Designing an antibody against a SPOR domain

The starting design is an antibody Fv that sits against the strands and loops of a SPOR domain-containing protein from Ligilactobacillus salivarius. All structures and binding effects here come from computation, not measurement.

Target: MESVYIVQMTFSGVKNYVVGVFENLEDAEKVATDKMSKVTNDYYWVDGIPGTKFLVENAKEKIQVMLTVKKYLVNNK

Starting design: VH: QITLKESGPTLVKPTQTLTLTCTVSGFSVKYADMHWIRQPPGKALEWLGVILYNDITDYNAAFMSRLTITKDNSKNQVVLTMNNMDPVDTATYYCARLGTVDPEKSYWGQGTLVTVSS VL: DIQMTQSPSSLSASVGDRVTITCKASQDIDKWLAWYQQKPGKAPKLLIYDASTRKTGVPDRFSGSGYGTDFTFTISSLQPEDIATYFCQQALQWPYTFGQGTKLEIK

This is the structural model for those sequences.
Amino acid sequence: MESVYIVQMTFSGVKNYVVGVFENLEDAEKVATDKMSKVTNDYYWVDGIPGTKFLVENAKEKIQVMLTVKKYLVNNK
Amino acid sequence: QITLKESGPTLVKPTQTLTLTCTVSGFSVKYADMHWIRQPPGKALEWLGVILYNDITDYNAAFMSRLTITKDNSKNQVVLTMNNMDPVDTATYYCARLGTVDPEKSYWGQGTLVTVSS
Amino acid sequence: DIQMTQSPSSLSASVGDRVTITCKASQDIDKWLAWYQQKPGKAPKLLIYDASTRKTGVPDRFSGSGYGTDFTFTISSLQPEDIATYFCQQALQWPYTFGQGTKLEIK
């Protein structure tokens, strides 16, 4: 367990907050999709940037909700 | 089954423009970030650039003046264009999808050797 | 850009030998380092990511370690099929950068 995955949720220009911290990417992805599915059934994962992937709405006009999964190193010192 | 295949000319003359096409099967490039990477014979891999799912690009500064990456979502293809080719640009060119948080979900094309010579 | 310096550039060893290759980053990259195997005429094959995590299906004889700027790749008992070039890649940021490689030959 050298890495953790932090799930954050962003509402369009309003708030960005931590949904959870996970030891496994699969658990982080599941929680992210569960959160998004309460907002919309039309969403997709994108590869993002190094160390981060995004879950975005497949909205034609505006993305109002986004989740990120970011990999962090666990610091013990 | 996921496959990425580079196609285009194998021989290009100096000053000409190179165009390579990456044809993807097994996932939609519409939702993917797609990379181009090259390897001169006997040398290290060089990252050329990426086109994001939303068509934003990021190019290696060493190549950005003559490099363009585009996508055609309807054909599931990614296109590399490199102007003003020179013999030092001789390399095997790869397209790839590279996992950002899960490197195990990375996929490389087989590569295509492009020789730049009179 | 983050430079990756790899050593040695080539290595000759016998079947069963322990092989060690090092990679040094020009700045701190935490553990965001991958090791690849490349055979002639083929695309690179990922062996190790996050410095020490073996990709699913990669044999136990392949291992990696390191943090920060100094990284090590080890083959614990060299096999005939391990003839290849091995190289590191930093995965912290774009542009991704790669070591020059270590060409491994069997005696």

H: and L: mark the antibody's heavy and light chains, and target residues have no prefix. Numbering is sequential along each chain, not an antibody scheme.

In CDR-H3, H:T100 and H:V101 lie along the target from D47 to K53, flanked by aromatic side chains from both antibody chains. Salt bridges join H:R97 to D47 and L:D50 to K71. Each variant is built on the best design so far, called the reference.

1. Should H:Y31E with H:R97S be considered a gain-of-binding variant? Result: No, predicted binding falls sharply. In the reference, H:Y31 rests on Y44 and H:R97 pairs with D47. The variant gives up both the ring and the positive charge, and has no reliable pose to show which matters.

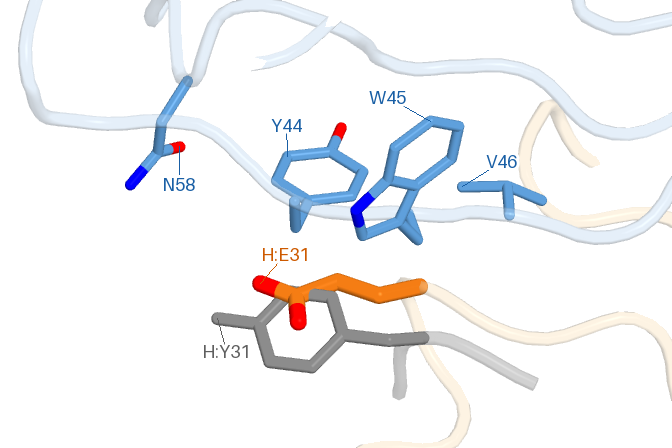
H:Y31E, with the old side chain gray, the new one orange, and target residues Y44, W45, V46 and N58 blue. Each close-up shows one of several predicted models, with close polar atoms joined by dashes; the text follows the consensus of the predictions, so the two can differ.

2. True or false: with H:A32S and L:W94Q, the antibody binds less well than the reference? Result: True, far less well, as modelled. H:A32 only grazes D47, while L:W94 covers the nonpolar I49 and P50. Both positions become more polar, and no clear binding arrangement emerges.

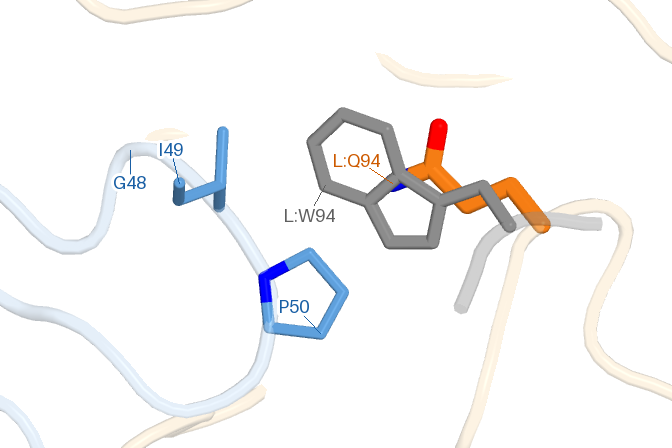
L:W94Q beside target residues G48, I49 and P50.

3. Do H:V101A and L:D50S damage binding? Result: They do; predicted binding suffers badly. H:V101 fits against G51, T52 and K53, and L:D50 pairs with K71. Reduced packing and a missing salt bridge could both contribute, but the variant's placement is uncertain.

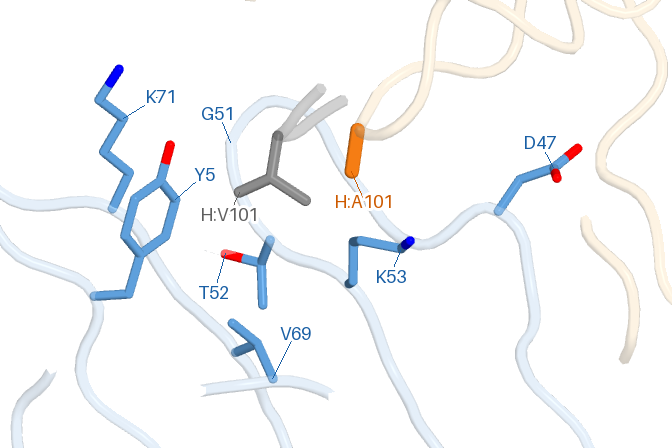
H:V101A among target residues Y5, G51, T52, K53 and K71.

4. Do H:T100G and H:D102N give the target a stronger partner? Result: No, a weaker one is predicted. H:T100 hydrogen-bonds to the backbone of D47 and T52, and H:D102 leans on L25. Glycine removes the hydroxyl and may loosen CDR-H3, though there is no dependable pose to check.

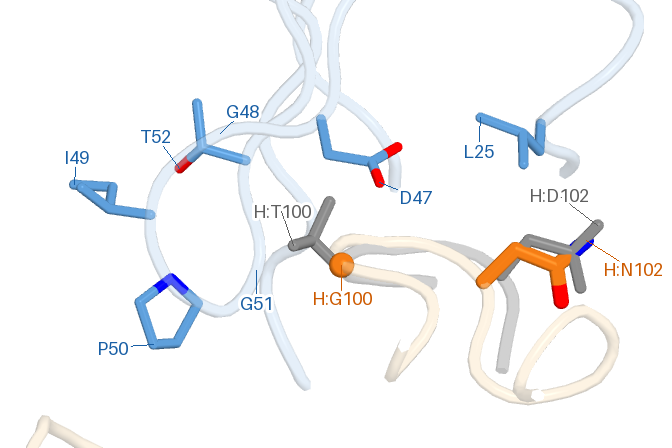
H:T100G and H:D102N with target residues L25 and D47 through T52.

5. If the antibody carried H:G99A, would binding get stronger? Result: Yes, predicted binding improves, and this becomes the reference. Neither glycine nor alanine steadily touches the target. Next door, H:T100 trades its contacts with D47 and I49 for new hydrogen bonds to G51 and K71. Alanine allows fewer backbone shapes, so it may settle CDR-H3 into a better fit.

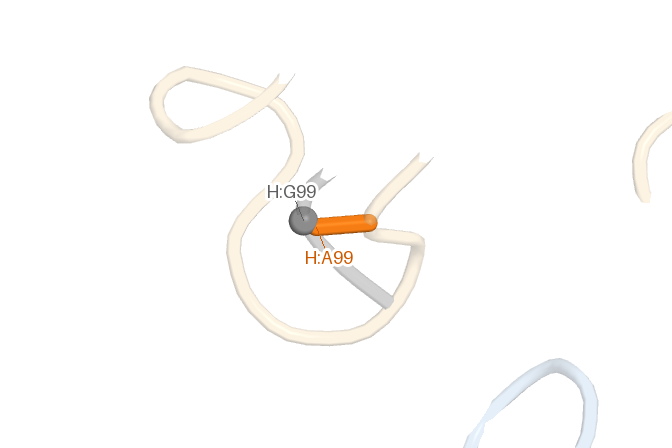
H:G99A, with no target residue near enough to draw.

6. Is L:D30Y a gain-of-binding variant? Result: No, it loses much of its computed binding. The CDR-L1 aspartate only brushes L73, yet with tyrosine there the antibody cannot be placed reliably. Such a marginal contact does not explain the loss.

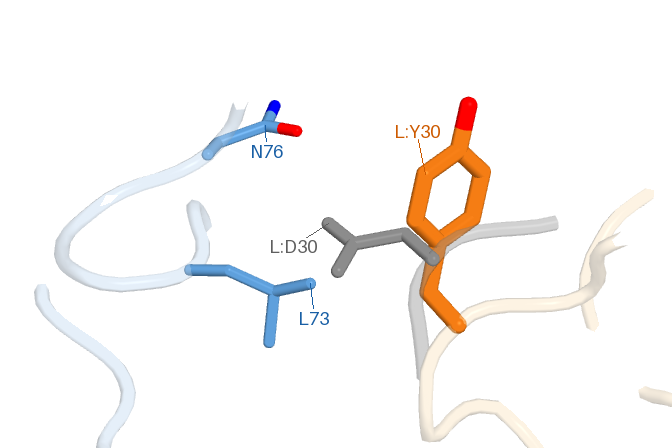
L:D30Y near target residues L73 and N76.

7. True or false: H:V101D with L:W32Y falls short of the reference? Result: True, predicted binding is far weaker. H:V101 nestles among Y5, L25, G51 to K53 and K71, while L:W32 covers G51, K71 and L73. No convincing pose remains. Burying a charge in place of valine is probably costly, and the smaller ring may also hurt.

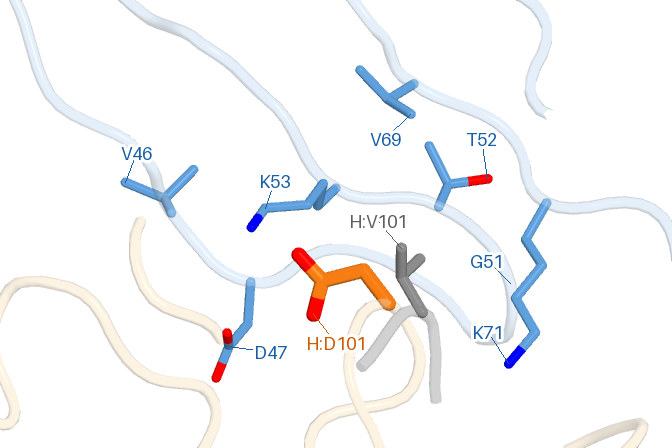
H:V101D laid onto the earlier design's pose, near target residues G51, T52, K53, V69 and K71.

8. Do H:Y53T and L:Q93L harm binding? Result: They do, severely, in the prediction. H:Y53 in CDR-H2 lies on V46 and V56, whereas L:Q93 hardly reaches P50. Threonine may be too short to cover those valines, though the variant's pose is unresolved.

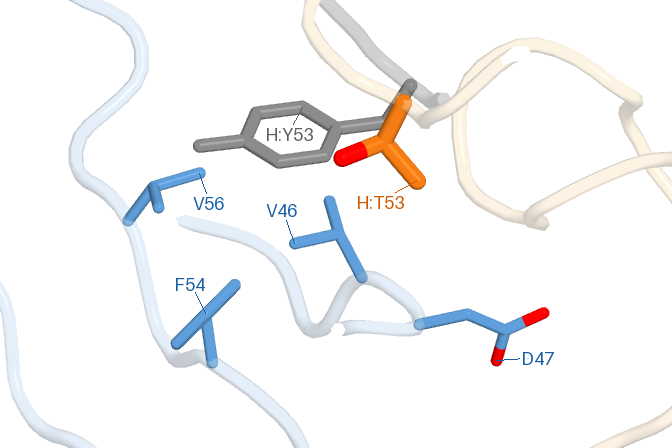
H:Y53T laid onto the earlier design's pose, near target residues V46, D47, F54 and V56.

9. Do H:K30R and L:K31G make a stronger partner? Result: Yes, a much stronger one is predicted, and both join the reference. H:R30 turns a glancing contact with N58 into a hydrogen bond. L:G31 gives up lysine's salt bridge to E2, hydrogen bond to V74 and packing on L73, while L:Y67 gains contact with M1. Glycine may make room there, but either substitution could drive the gain.

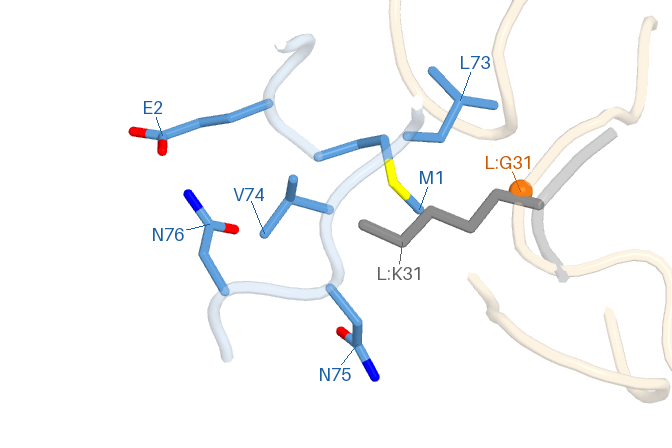
L:K31G with target residues M1, E2 and L73 through N76.

10. Would H:V101M strengthen binding? Result: No, it is expected to weaken it. Methionine reaches V69 but loses valine's contact with L25 and the backbone hydrogen bond to K71. H:D102 also leaves L25, suggesting that the longer side chain displaces the loop.

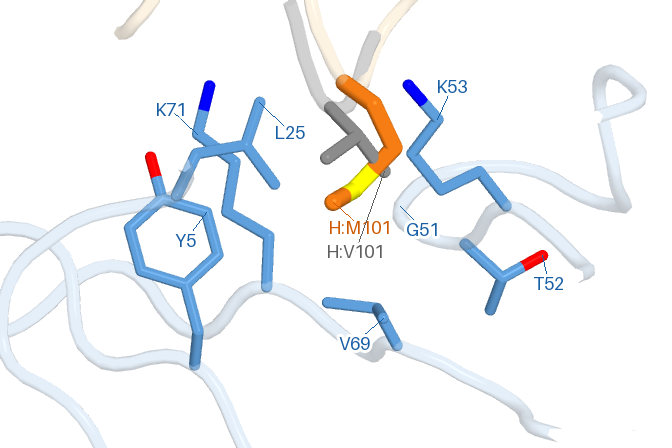
H:V101M among target residues Y5, L25, K53, V69 and K71.

11. Should H:D102F with L:G31I count as a gain-of-binding variant? Result: No, the computed loss is large. H:D102 sits against L25, and L:G31 skims M1 and L73. Added bulk could crowd either site, although no trustworthy pose shows this.

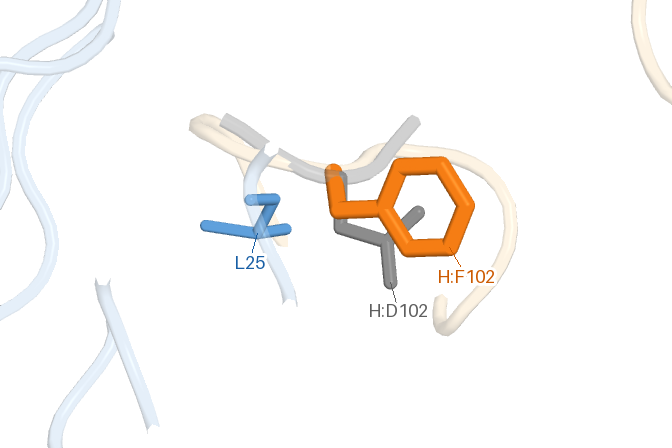
H:D102F beside target residue L25.

12. True or false: with H:D33N and L:Q93L, the antibody no longer binds as well? Result: False; it is predicted to bind about as well. H:N33 keeps its contacts with D47, removes a like-charge pairing and adds a hydrogen bond to the G48 backbone, without net benefit. L:L93 still only grazes P50. Its tolerance here points toward H:Y53T as the problem in variant 8.

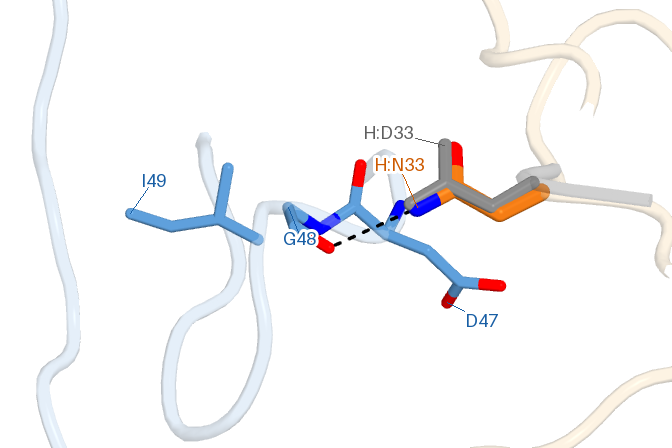
H:D33N beside target residues D47, G48 and I49.

13. Do L:D50L and L:S52T damage binding? Result: They do; modelled binding drops steeply. L:L50 touches K71 and L73 but cannot form aspartate's salt bridge, and L:T52 loses a faint contact with M1. H:T100 and H:Y31 also lose backbone hydrogen bonds, despite gains at H:D33 and H:Y53. Together with variant 3, this suggests that K71 needs an acidic partner.

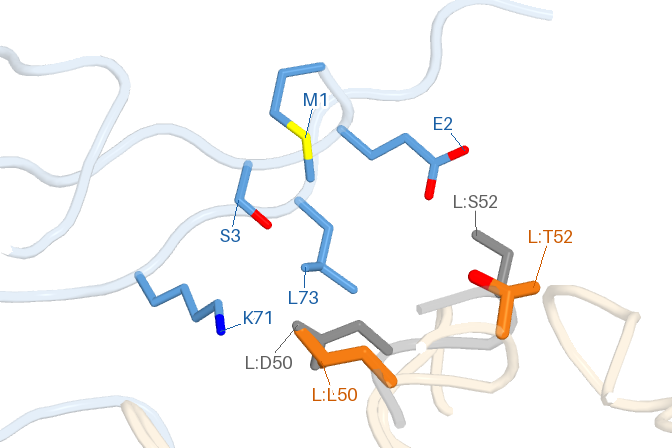
L:D50L and L:S52T with target residues M1, E2, S3, K71 and L73.

14. Does H:T100E offer the target a stronger partner? Result: No, a weaker one, as computed. The backbone hydrogen bond to K71 survives, but threonine's contact with P50 and hydrogen bond to G51 disappear. New contacts elsewhere with F54 and M1 apparently cannot compensate. A short hydroxyl side chain seems to suit this target loop better.

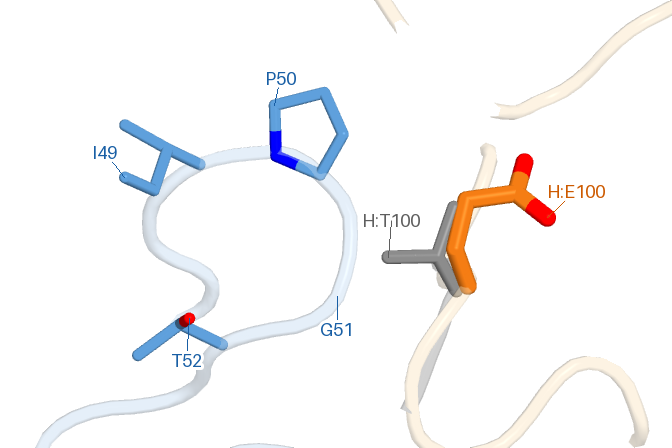
H:T100E beside target residues I49 through T52.

15. If the antibody carried H:Y31L and L:G31Y, would it bind more strongly? Result: No, predicted binding weakens. H:L31 preserves the contacts with Y44, V46 and D47. L:Y31 now presses on M1, L73 and N75 and hydrogen-bonds to N75, but L:Y67 loses M1 and N75. The new ring may simply displace a useful neighbor.

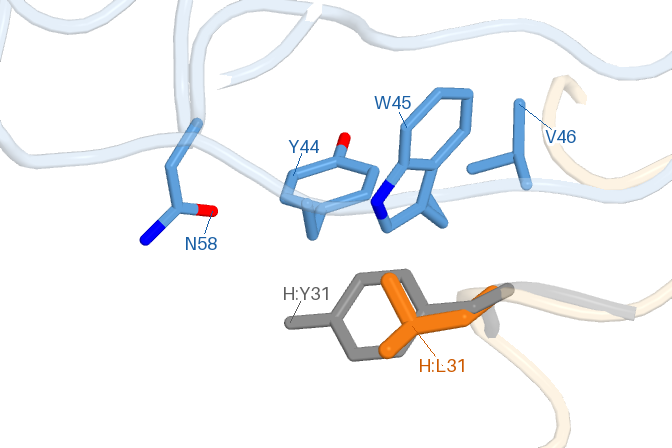
H:Y31L near target residues Y44, W45, V46 and N58.

16. Is H:R97P with L:W94Q a gain-of-binding variant? Result: No, the predicted effect is about neutral. H:P97 loses the D47 salt bridge, and L:Q94 keeps P50 but not I49. CDR-H1 contacts shift, perhaps compensating: H:Y31 moves from V46 and D47 to N58, and H:D33 meets V46. Variants 1 and 2 therefore do not show that H:R97 or L:W94 is indispensable.

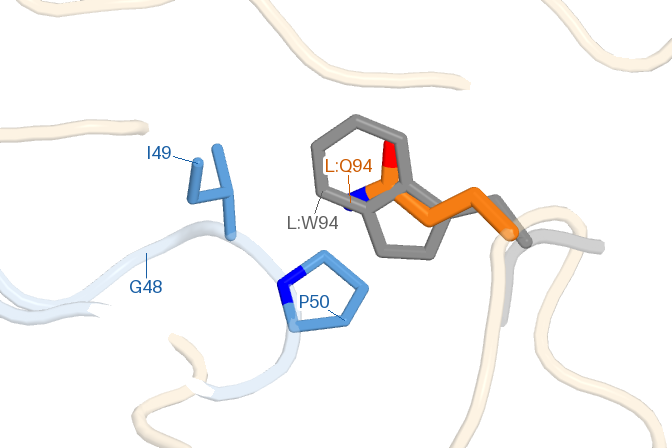
L:W94Q with target residues G48, I49 and P50.

17. Do L:T53N and L:L92Y impair binding? Result: They don't; computed binding is stable. L:N53 hydrogen-bonds to the M1 backbone where threonine has no steady contact, and L:D50 and L:S52 also engage M1. L:Y92, like leucine, scarcely meets P50. Chain ends are often mobile, which may make the extra contacts worth little.

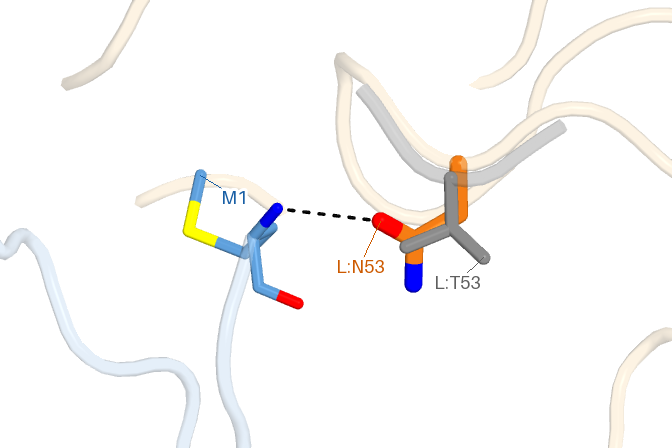
L:T53N beside target residue M1.

18. Do H:D33A and H:V101I give the target a stronger partner? Result: Yes, a stronger one is predicted, and it becomes the reference. H:I101 reaches V69 while keeping the L25 contact and K71 hydrogen bond that methionine loses. H:A33 holds D47 without the charge repulsion, and H:Y53 gains F54 and V56. The neutral charge removal in variant 12 hints that isoleucine helps, but neither substitution is tested alone.

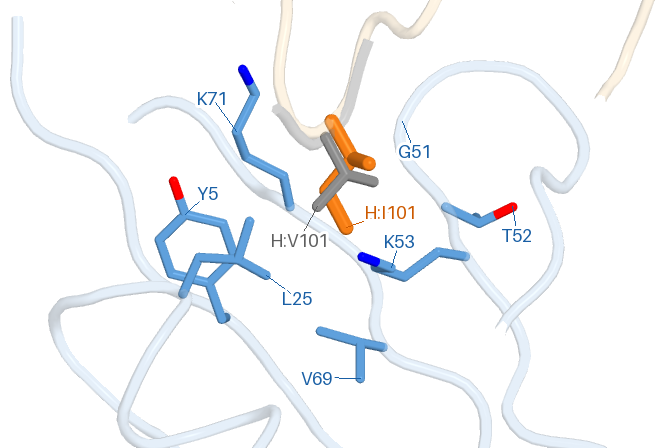
H:V101I among target residues Y5, L25, K53, V69 and K71.

Variant 18 is the best design overall. It carries H:K30R, H:D33A, H:G99A, H:V101I and L:K31G, has a confidently modelled interface, and is predicted to bind far better than the start.

Final design: VH: QITLKESGPTLVKPTQTLTLTCTVSGFSVRYAAMHWIRQPPGKALEWLGVILYNDITDYNAAFMSRLTITKDNSKNQVVLTMNNMDPVDTATYYCARLATIDPEKSYWGQGTLVTVSS VL: DIQMTQSPSSLSASVGDRVTITCKASQDIDGWLAWYQQKPGKAPKLLIYDASTRKTGVPDRFSGSGYGTDFTFTISSLQPEDIATYFCQQALQWPYTFGQGTKLEIK

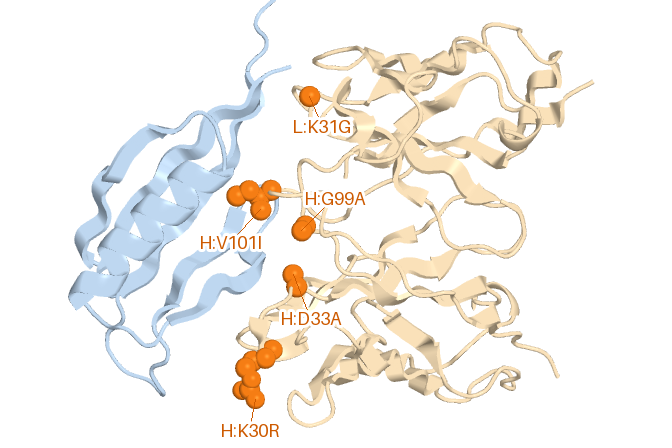
The final complex, with the target pale blue, the antibody pale orange and side chains that differ from the start as orange spheres.

What does this target want from a binder? The predictions favor an interface centered on CDR-H3: alanine at H:99, threonine at H:100 to bond with G51, and a beta-branched hydrophobic residue at H:101 to fit among Y5, L25 and V69. H:D102 rests on L25 alongside. K71 is held by the loop's backbone, the ring of L:W32 and the acid of L:D50.

Around that center, they favor an aromatic H:Y53 over V46, F54 and V56, and glycine at L:31, with L:Y67 covering M1 and N75. In CDR-H1, H:Y31 lies on Y44 and V46, while arginine at H:30 and alanine at H:33 are supported only as parts of pairs. H:R97 and L:W94 appear more negotiable.

The predictions argue directly against methionine at H:101, glutamate at H:100 and tyrosine at L:30. Paired substitutions also suggest avoiding a small or acidic residue at H:101, bulk at L:31 or H:102, and loss of the H:Y53 ring or L:D50 charge. Extra contacts at the rim do not by themselves promise better predicted binding.